# Fitting a minibinder to a DUF2493 domain

The surface covered by this binder ran from an arginine-bearing helix, across a neighbouring strand, to a loop carrying a tryptophan. It belonged to the target, a DUF2493 domain-containing protein from Eubacteriales.

Target sequence: MSFRVLVSGGTDFSDFELLRRELDGYLKGKGVTPIISGCARGAERLAIRYAGAWGSPVLRFPSSWQETPAAARARYRHMLDKTGAVVLFWDGRDQWTAWLENEAIMRSLPLHVVSYDPATQGKEQPYGFSGHHRRRP

The starting design was a helical minibinder of 88 residues.

Starting sequence: NQKEENEIFFELFSESMDLADEIYEMLMKKYNKAKKEGADDKEIKKIESYLKELGSMKEKVEALLNVGDIPIIKKQLKKLKEFKKKVQ

Predicted complex (target, then binder):
């Protein structure tokens, strides 16, 4: 029985180093841990990159182009049936990620939510810029 | 170095996947318009042929995740750009 981690989140998430650091920490000491991804742009695509860099197995669940919202929910519920823990990268606003968080909670799955700010992610905040938000660890 | 090469490959991969999605949306707009306006079967089948070709191109890009070959992904991205012009 292998422990599998669903990695998902915002489609505008682009901070690979944050994702790598969080997953490195989360997966430490857990042995071979397959990554489950819905293959969407953003967090899910970066999770596939992460799995490739570590040589970890990845279970990919891509959508078809013509997928309805109901079919998407069914696909993610199927993914969650195979999932031992969930890691989400979330800007606090994205409604799809909010739905997926709730699904994980209702299943009593271990859940780790990493916050990010779409405006400043993945970059050092240059001196003199707006500074409203910073990349979240 | 390997870190830079991984970044380059992933950027090209992401661009290729996003471009395939863009072309799909464009083709579906053309398809839906043609169906609504009662276009003849030849026009409909031509668009369906393009959709099949695009699907094959997307699958080739997806397979490169297992390989990480920069020259090959560059070639696939170029093919997608040319395909977009062909079907516009």
């Amino acid at each position: 029985m292998s422990f599998r981690v669903l990695v998902s989140g915002g489609t505008d998430f682009s901070d690979f180093e944050l994702l790598r650091r969080e997953l490195d920490g989360y997966l430490k000491g857990k042995g071979v841990t397959p990554i489950i991804s819905g293959c969407a742009r953003g967090a899910e695509r970066l999770a596939i990159r992460y799995a490739g860099a570590w040589g970890s197995p990845v279970l990919r669940f891509p959508s078809s182009w013509q997928e309805t919202p109901a079919a998407a929910r069914a696909r993610y519920r199927h993914m969650l049936d195979k999932t031992g823990a969930v890691v989400l990268f979330w800007d606090g606003r994205d409604q799809w990620t909010a739905w997926l968080e709730n699904e994980a909670i209702m299943r009593s799955l271990p859940l780790h939510v990493v916050s990010y700010d779409p405006a400043t992610q993945g970059k050092e905040q240059p001196y003199g810029f707006s500074g409203h938000h910073r990349r979240r660890p | 170095n390997q870190k830079e090469e991984n970044e380059i490959f992933f950027e090209l991969f992401s661009e290729s996947m996003d471009l395939a999605d863009e072309i799909y949306e464009m083709l579906m707009k053309k398809y839906n318009k043609a169906k609504k306006e009662g276009a003849d079967d030849k026009e409909i089948k031509k668009i369906e042929s393009y959709l099949k070709e695009l699907g094959s191109m997307k699958e080739k890009v997806e397979a490169l995740l297992n390989v990480g070959d920069i020259p090959i992904i560059k070639k696939q991205l170029k093919k997608l750009k040319e395909f977009k012009k062909k079907v516009q």

All structures and binding effects here were computed, and only experiments could confirm them. Each variant was built from and compared with the reference, the best design up to that point.

## 1. F to L at position 83

F83, in the binder's third helix, made no lasting contact with the target. Leucine there gave a likely better binder than the starting design, and this variant became the reference. L83 made no lasting contact either, so the interface did not explain the gain.

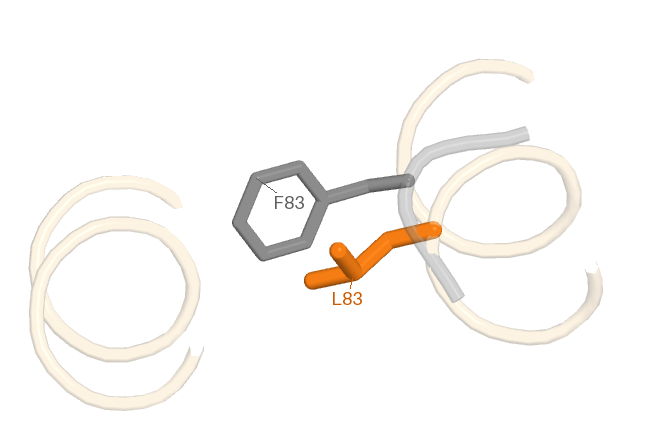
F to L at position 83, with no target residue near enough to draw; close-ups show old side chains in gray, new ones in orange and target residues in blue. Each close-up shows one of several predicted models, with close polar atoms joined by dashes; the text goes by what most predictions agree on, which may be fewer bonds.

## 2. F to E at position 10

F10, in the binder's first helix, lay against target R45 and R49. With glutamate, predicted recognition was far poorer, and no reliable binding arrangement emerged. An acid might seem a natural partner for arginines, but their long side chains also offer a packing surface, which the ring probably used.

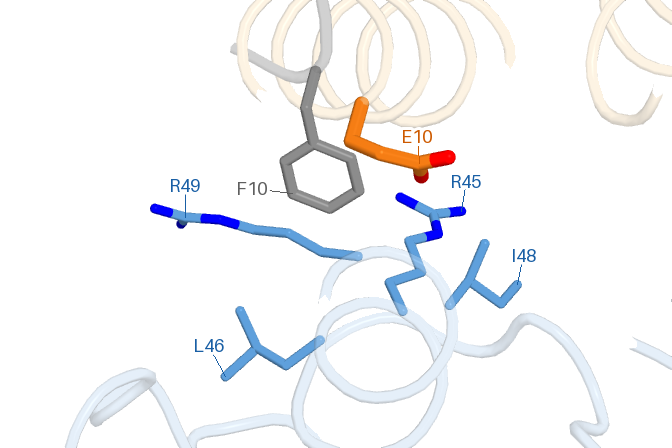
F to E at position 10, beside target R45, L46, I48 and R49.

## 3. F to Y at position 10, D to E at 21, N to H at 66

Binder F10 rested on the target's helix, D21 formed a salt bridge with target R41 and a hydrogen bond to W65, and N66 hydrogen-bonded to target R60. The combination was computed to be strongly destabilizing for binding. The binder's placement became uncertain, and no single mutation could be blamed.

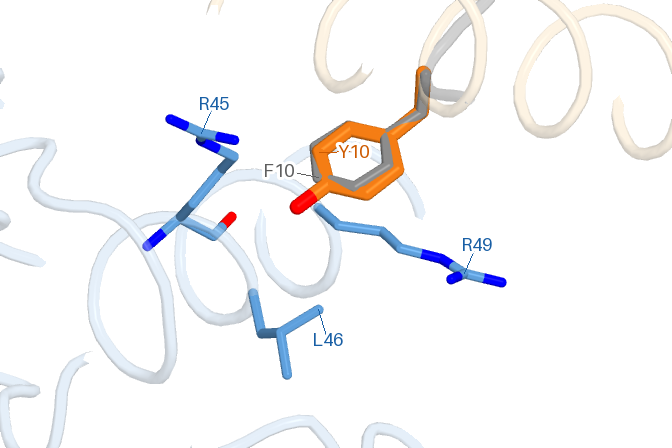
F to Y at position 10, overlaid on the earlier design's pose, near target R45, L46 and R49.

## 4. D to Q at position 21

Binder D21, in the first helix, linked target R41 and W65. With glutamine, predicted binding dropped sharply, leaving no dependable model of the complex. The longer, neutral side chain could not form a salt bridge, a plausible cause.

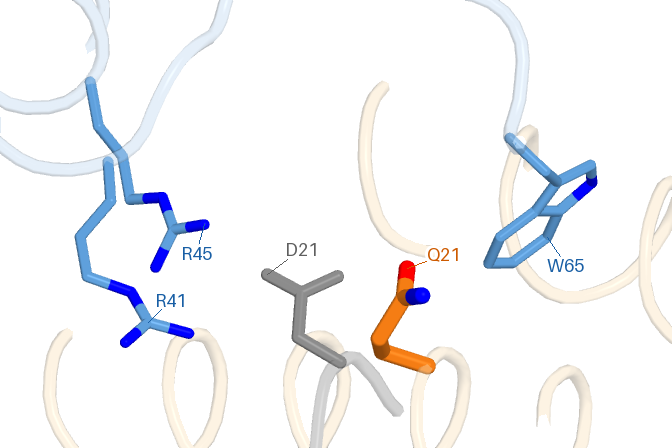
D to Q at position 21, with target R41, R45 and W65.

## 5. K to R at position 58

K58, in the binder's second helix, leaned on target W65. The arginine form performed on a par with the reference in the predictions and was not kept. R58 retained that packing and added a hydrogen bond to the backbone of target S63, suggesting that either long, positive side chain suited the spot.

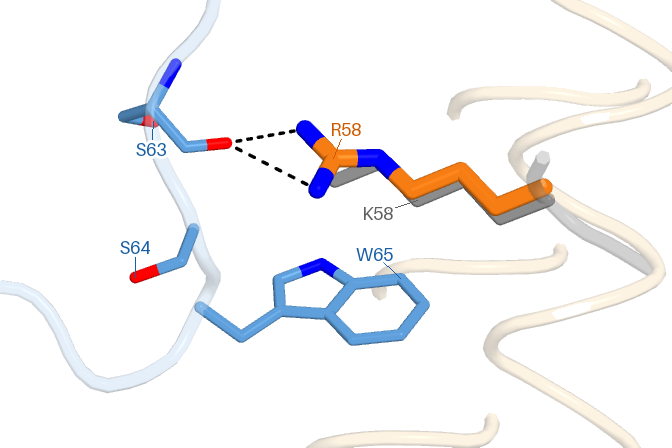
K to R at position 58, next to target S63, S64 and W65.

## 6. M to E at position 17, L to I at 54, G to L at 55

Binder M17 grazed target R45, while L54 packed against target W65 and G55 only brushed it. Together, the mutations appeared to strongly disfavor predicted binding, and no convincing pose was found. Crowding around W65 was one possibility, but the effects could not be separated.

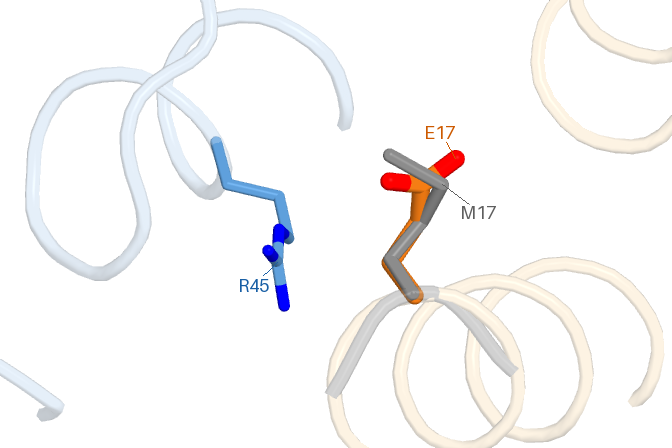
M to E at position 17, superimposed on the earlier design's pose, beside target R45.

## 7. F to I at position 10

Binder F10 covered target R45 and R49. Isoleucine gave a likely much poorer binder, which could not be placed with confidence. Being hydrophobic was apparently not enough: a short, branched side chain probably lacked the ring's reach and flat face.

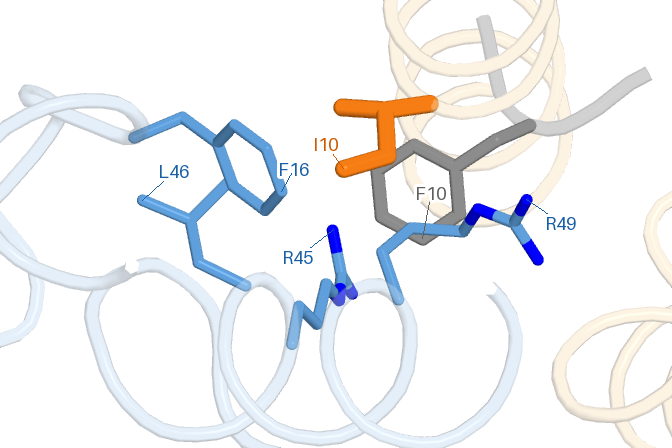
F to I at position 10, among target F16, R45, L46 and R49.

## 8. E to L at position 62

E62, in the binder's second helix, had no persistent target contact. With leucine, predicted recognition improved greatly, and this became the reference. L62 packed on target P62, and its backbone hydrogen-bonded to target R60. Elsewhere, binder N6 gained a hydrogen bond to the backbone of target G52. Swapping a charge for a compact hydrophobic group probably let the helix settle against the target.

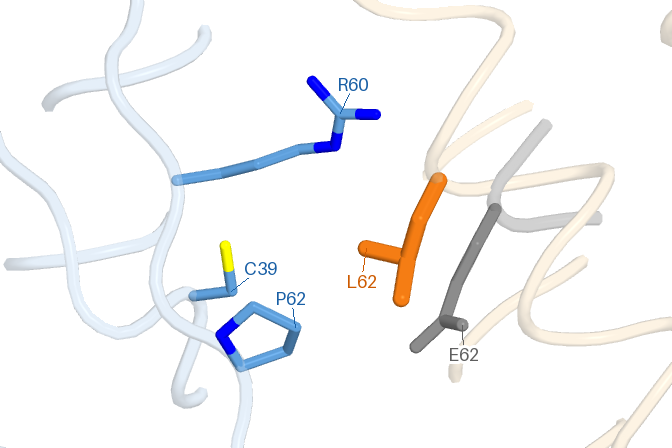
E to L at position 62, facing target C39, R60 and P62.

## 9. D to N at position 21

Binder D21 still held target R41 and W65. Asparagine was predicted to be highly destabilizing for binding, and the complex became uncertain. Because asparagine is nearly the same size as aspartate, this pointed to the lost negative charge, as glutamine had.

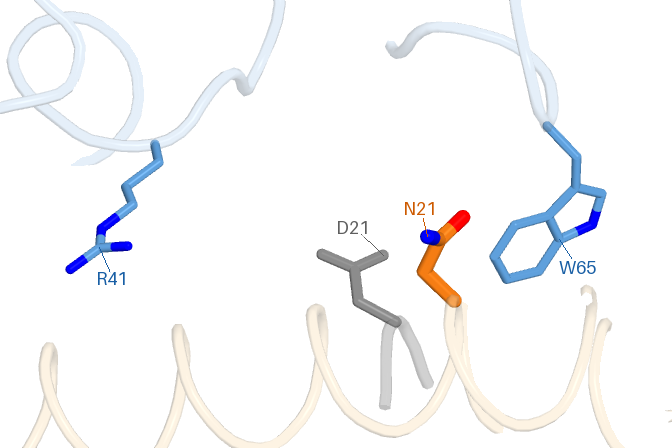
D to N at position 21, near target R41 and W65.

## 10. G to A at position 55, K to R at 58, L to I at 65

In the binder's second helix, G55 skimmed target W65. K58 packed on that ring and by now also hydrogen-bonded to the backbone of target S63, while L65 rested on target I48 and R60. Predicted binding went up, and all three mutations were carried forward.

A55 and R58 kept their predecessors' contacts. Binder I65 additionally reached target V58, as did binder N66, while A20 stopped packing on target W65. A closer fit to the strand or alanine's preference for helices may have helped, but neither was tested separately.

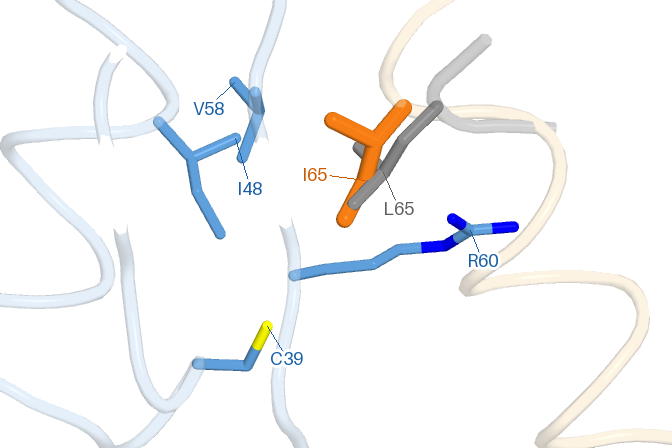
L to I at position 65, with target C39, I48, V58 and R60.

## 11. L to W at position 62

Binder L62 now nestled against target C39 and P62, with its backbone bonded to R60. The tryptophan form performed far worse in the predictions. W62 packed on target C39, I48 and R60 but lost P62 and the backbone bond. Binder N6, F13 and I65 also lost their contacts with target G52, I48 and V58, respectively. The bulky ring probably disturbed the surrounding fit.

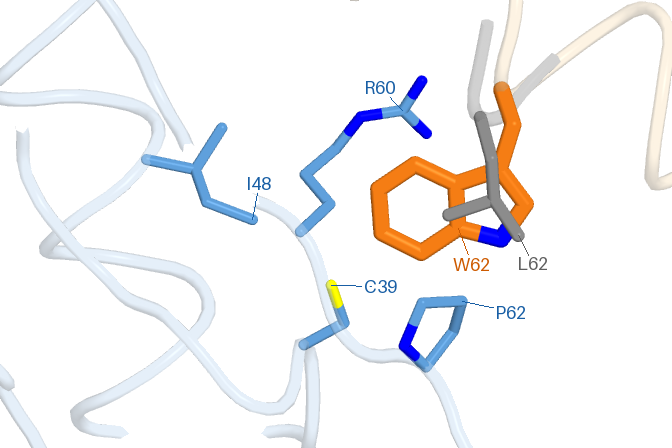
L to W at position 62, amid target C39, I48, R60 and P62.

## 12. A to Y at position 20

A20, in the binder's first helix, made only glancing contact with target W65. On its own, tyrosine appeared to disfavor predicted binding. Y20 hardly reached W65 either, and binder S14 gained a hydrogen bond to target R45. These contacts did not account for the decline.

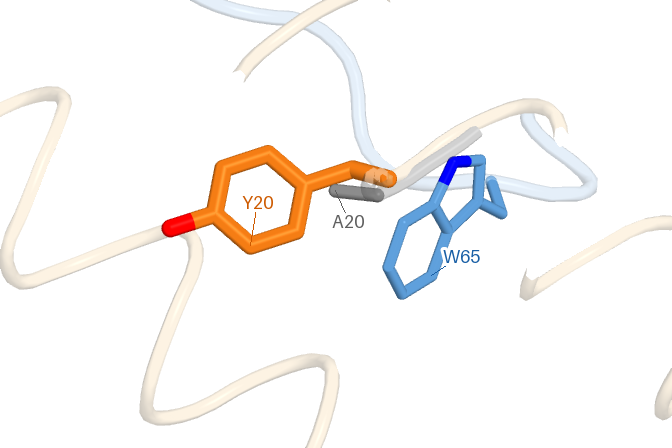
A to Y at position 20, beside target W65.

## 13. F to P at position 10, E to V at 22, A to G at 63

Binder F10 packed on target R45, L46 and R49, E22 had no regular contact, and A63 grazed target R60. The result was likely a far poorer binder, and its pose shifted.

P10 lay on target I48 and G52, V22 brushed R41, and G63 lost contact. Binder E7 traded its salt bridge with target R49 for packing on A53. Binder F13 and M17 found new packing, but N6 and L62 let go of target G52 and C39. Proline and glycine both tend to weaken helices, though no mutation could be singled out.

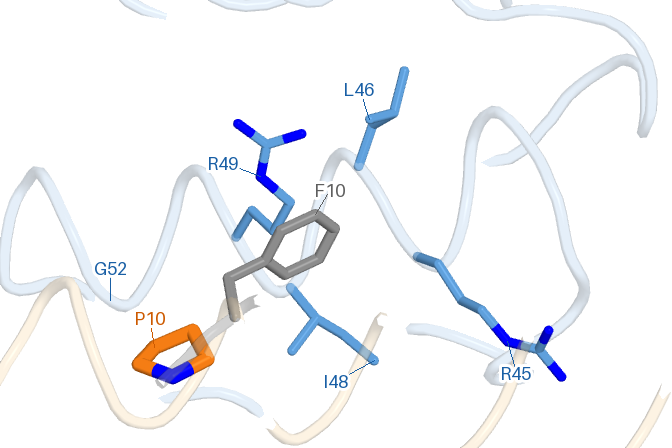
F to P at position 10, along target R45, L46, I48, R49 and G52.

## 14. Y to F at position 24

Y24, in the binder's first helix, packed against target W65 and Q66 and hydrogen-bonded to Q66. With phenylalanine, predicted recognition was about equal, and the reference stayed. F24 kept the packing without the hydrogen bond, and binder N6 picked up packing on target G52. The hydroxyl seemed dispensable.

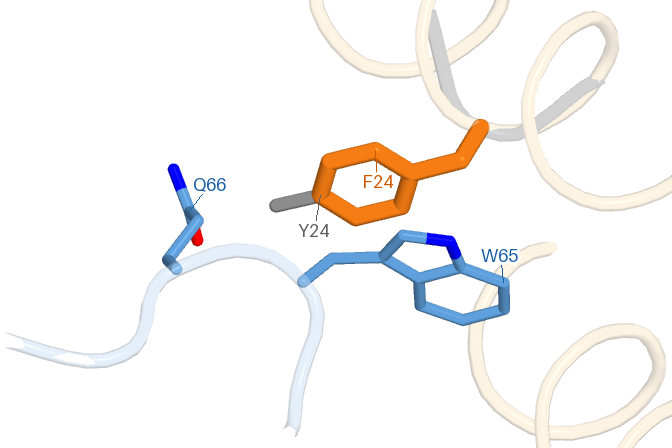
Y to F at position 24, against target W65 and Q66.

## 15. R to L at position 58

Binder R58 lay on target W65 and bonded to the backbone of S63. Leucine was computed to be severely destabilizing for binding, yielding no trustworthy pose. Unlike lysine or arginine, it could offer neither a side-chain hydrogen bond nor a positive charge beside the aromatic ring, which may explain the loss.

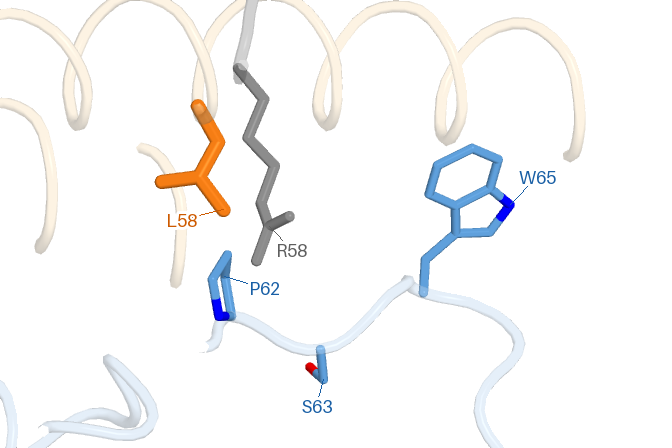
R to L at position 58, near target P62, S63 and W65.

## 16. L to S at position 62

Binder L62 sat against target C39 and P62. With serine, predicted binding went down. S62 kept the backbone bond to target R60 and added a side-chain hydrogen bond to it, while binder E59 formed a salt bridge with the same arginine. These polar gains apparently could not replace leucine's packing.

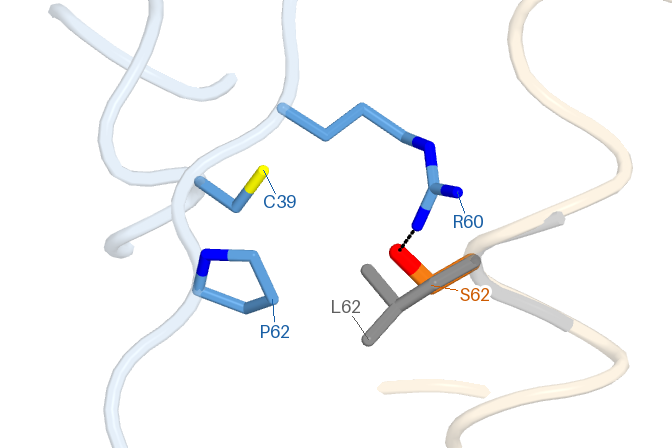
L to S at position 62, by target C39, R60 and P62.

## 17. F to Q at position 10

Binder F10 spanned target R45, L46 and R49. The glutamine form performed far worse in the predictions and could not be reliably positioned. Like glutamate and isoleucine, it lacked the broad ring that this patch seemed to need.

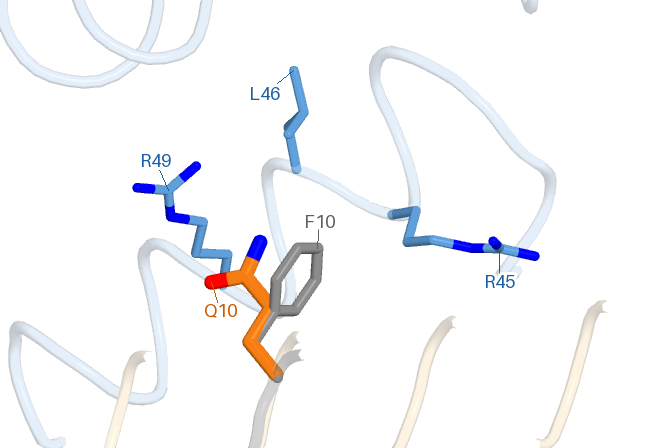
F to Q at position 10, laid over the earlier design's pose, with target R45, L46 and R49.

## What the target wanted

The best design was variant 10, carrying G to A at position 55, K to R at 58, E to L at 62, L to I at 65 and F to L at 83. It was predicted to bind far better than the start, with a confidently modelled interface.

Final sequence: NQKEENEIFFELFSESMDLADEIYEMLMKKYNKAKKEGADDKEIKKIESYLKELASMREKVLALINVGDIPIIKKQLKKLKELKKKVQ

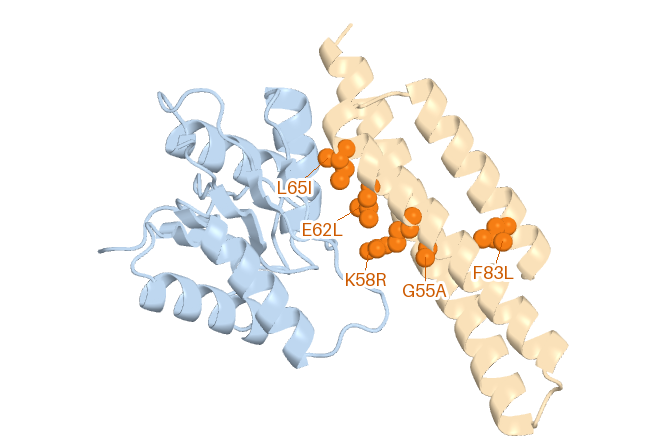
The final complex, with the target in pale blue, the binder in pale orange and side chains that differ from the start as orange spheres.

On the binder's first helix, the predictions favored phenylalanine at 10, against target R45, L46 and R49, and aspartate at 21, between target R41 and W65. Either tyrosine or phenylalanine served at 24. Binder E7 and D18 supplied further salt bridges to the target's arginines, though neither was varied.

On the second helix, they favored lysine or arginine at 58, which joined binder L54 against target W65. Position 62 did best with a medium-sized hydrophobic side chain, leucine, against target C39 and P62. Isoleucine at 65 fitted target I48, V58 and R60, although its own contribution was never isolated.

The changes to avoid, according to the predictions, were removing the ring at binder position 10, neutralizing 21, and placing tyrosine at 20 or leucine at 58. At 62, glutamate, serine and tryptophan all fell short of leucine.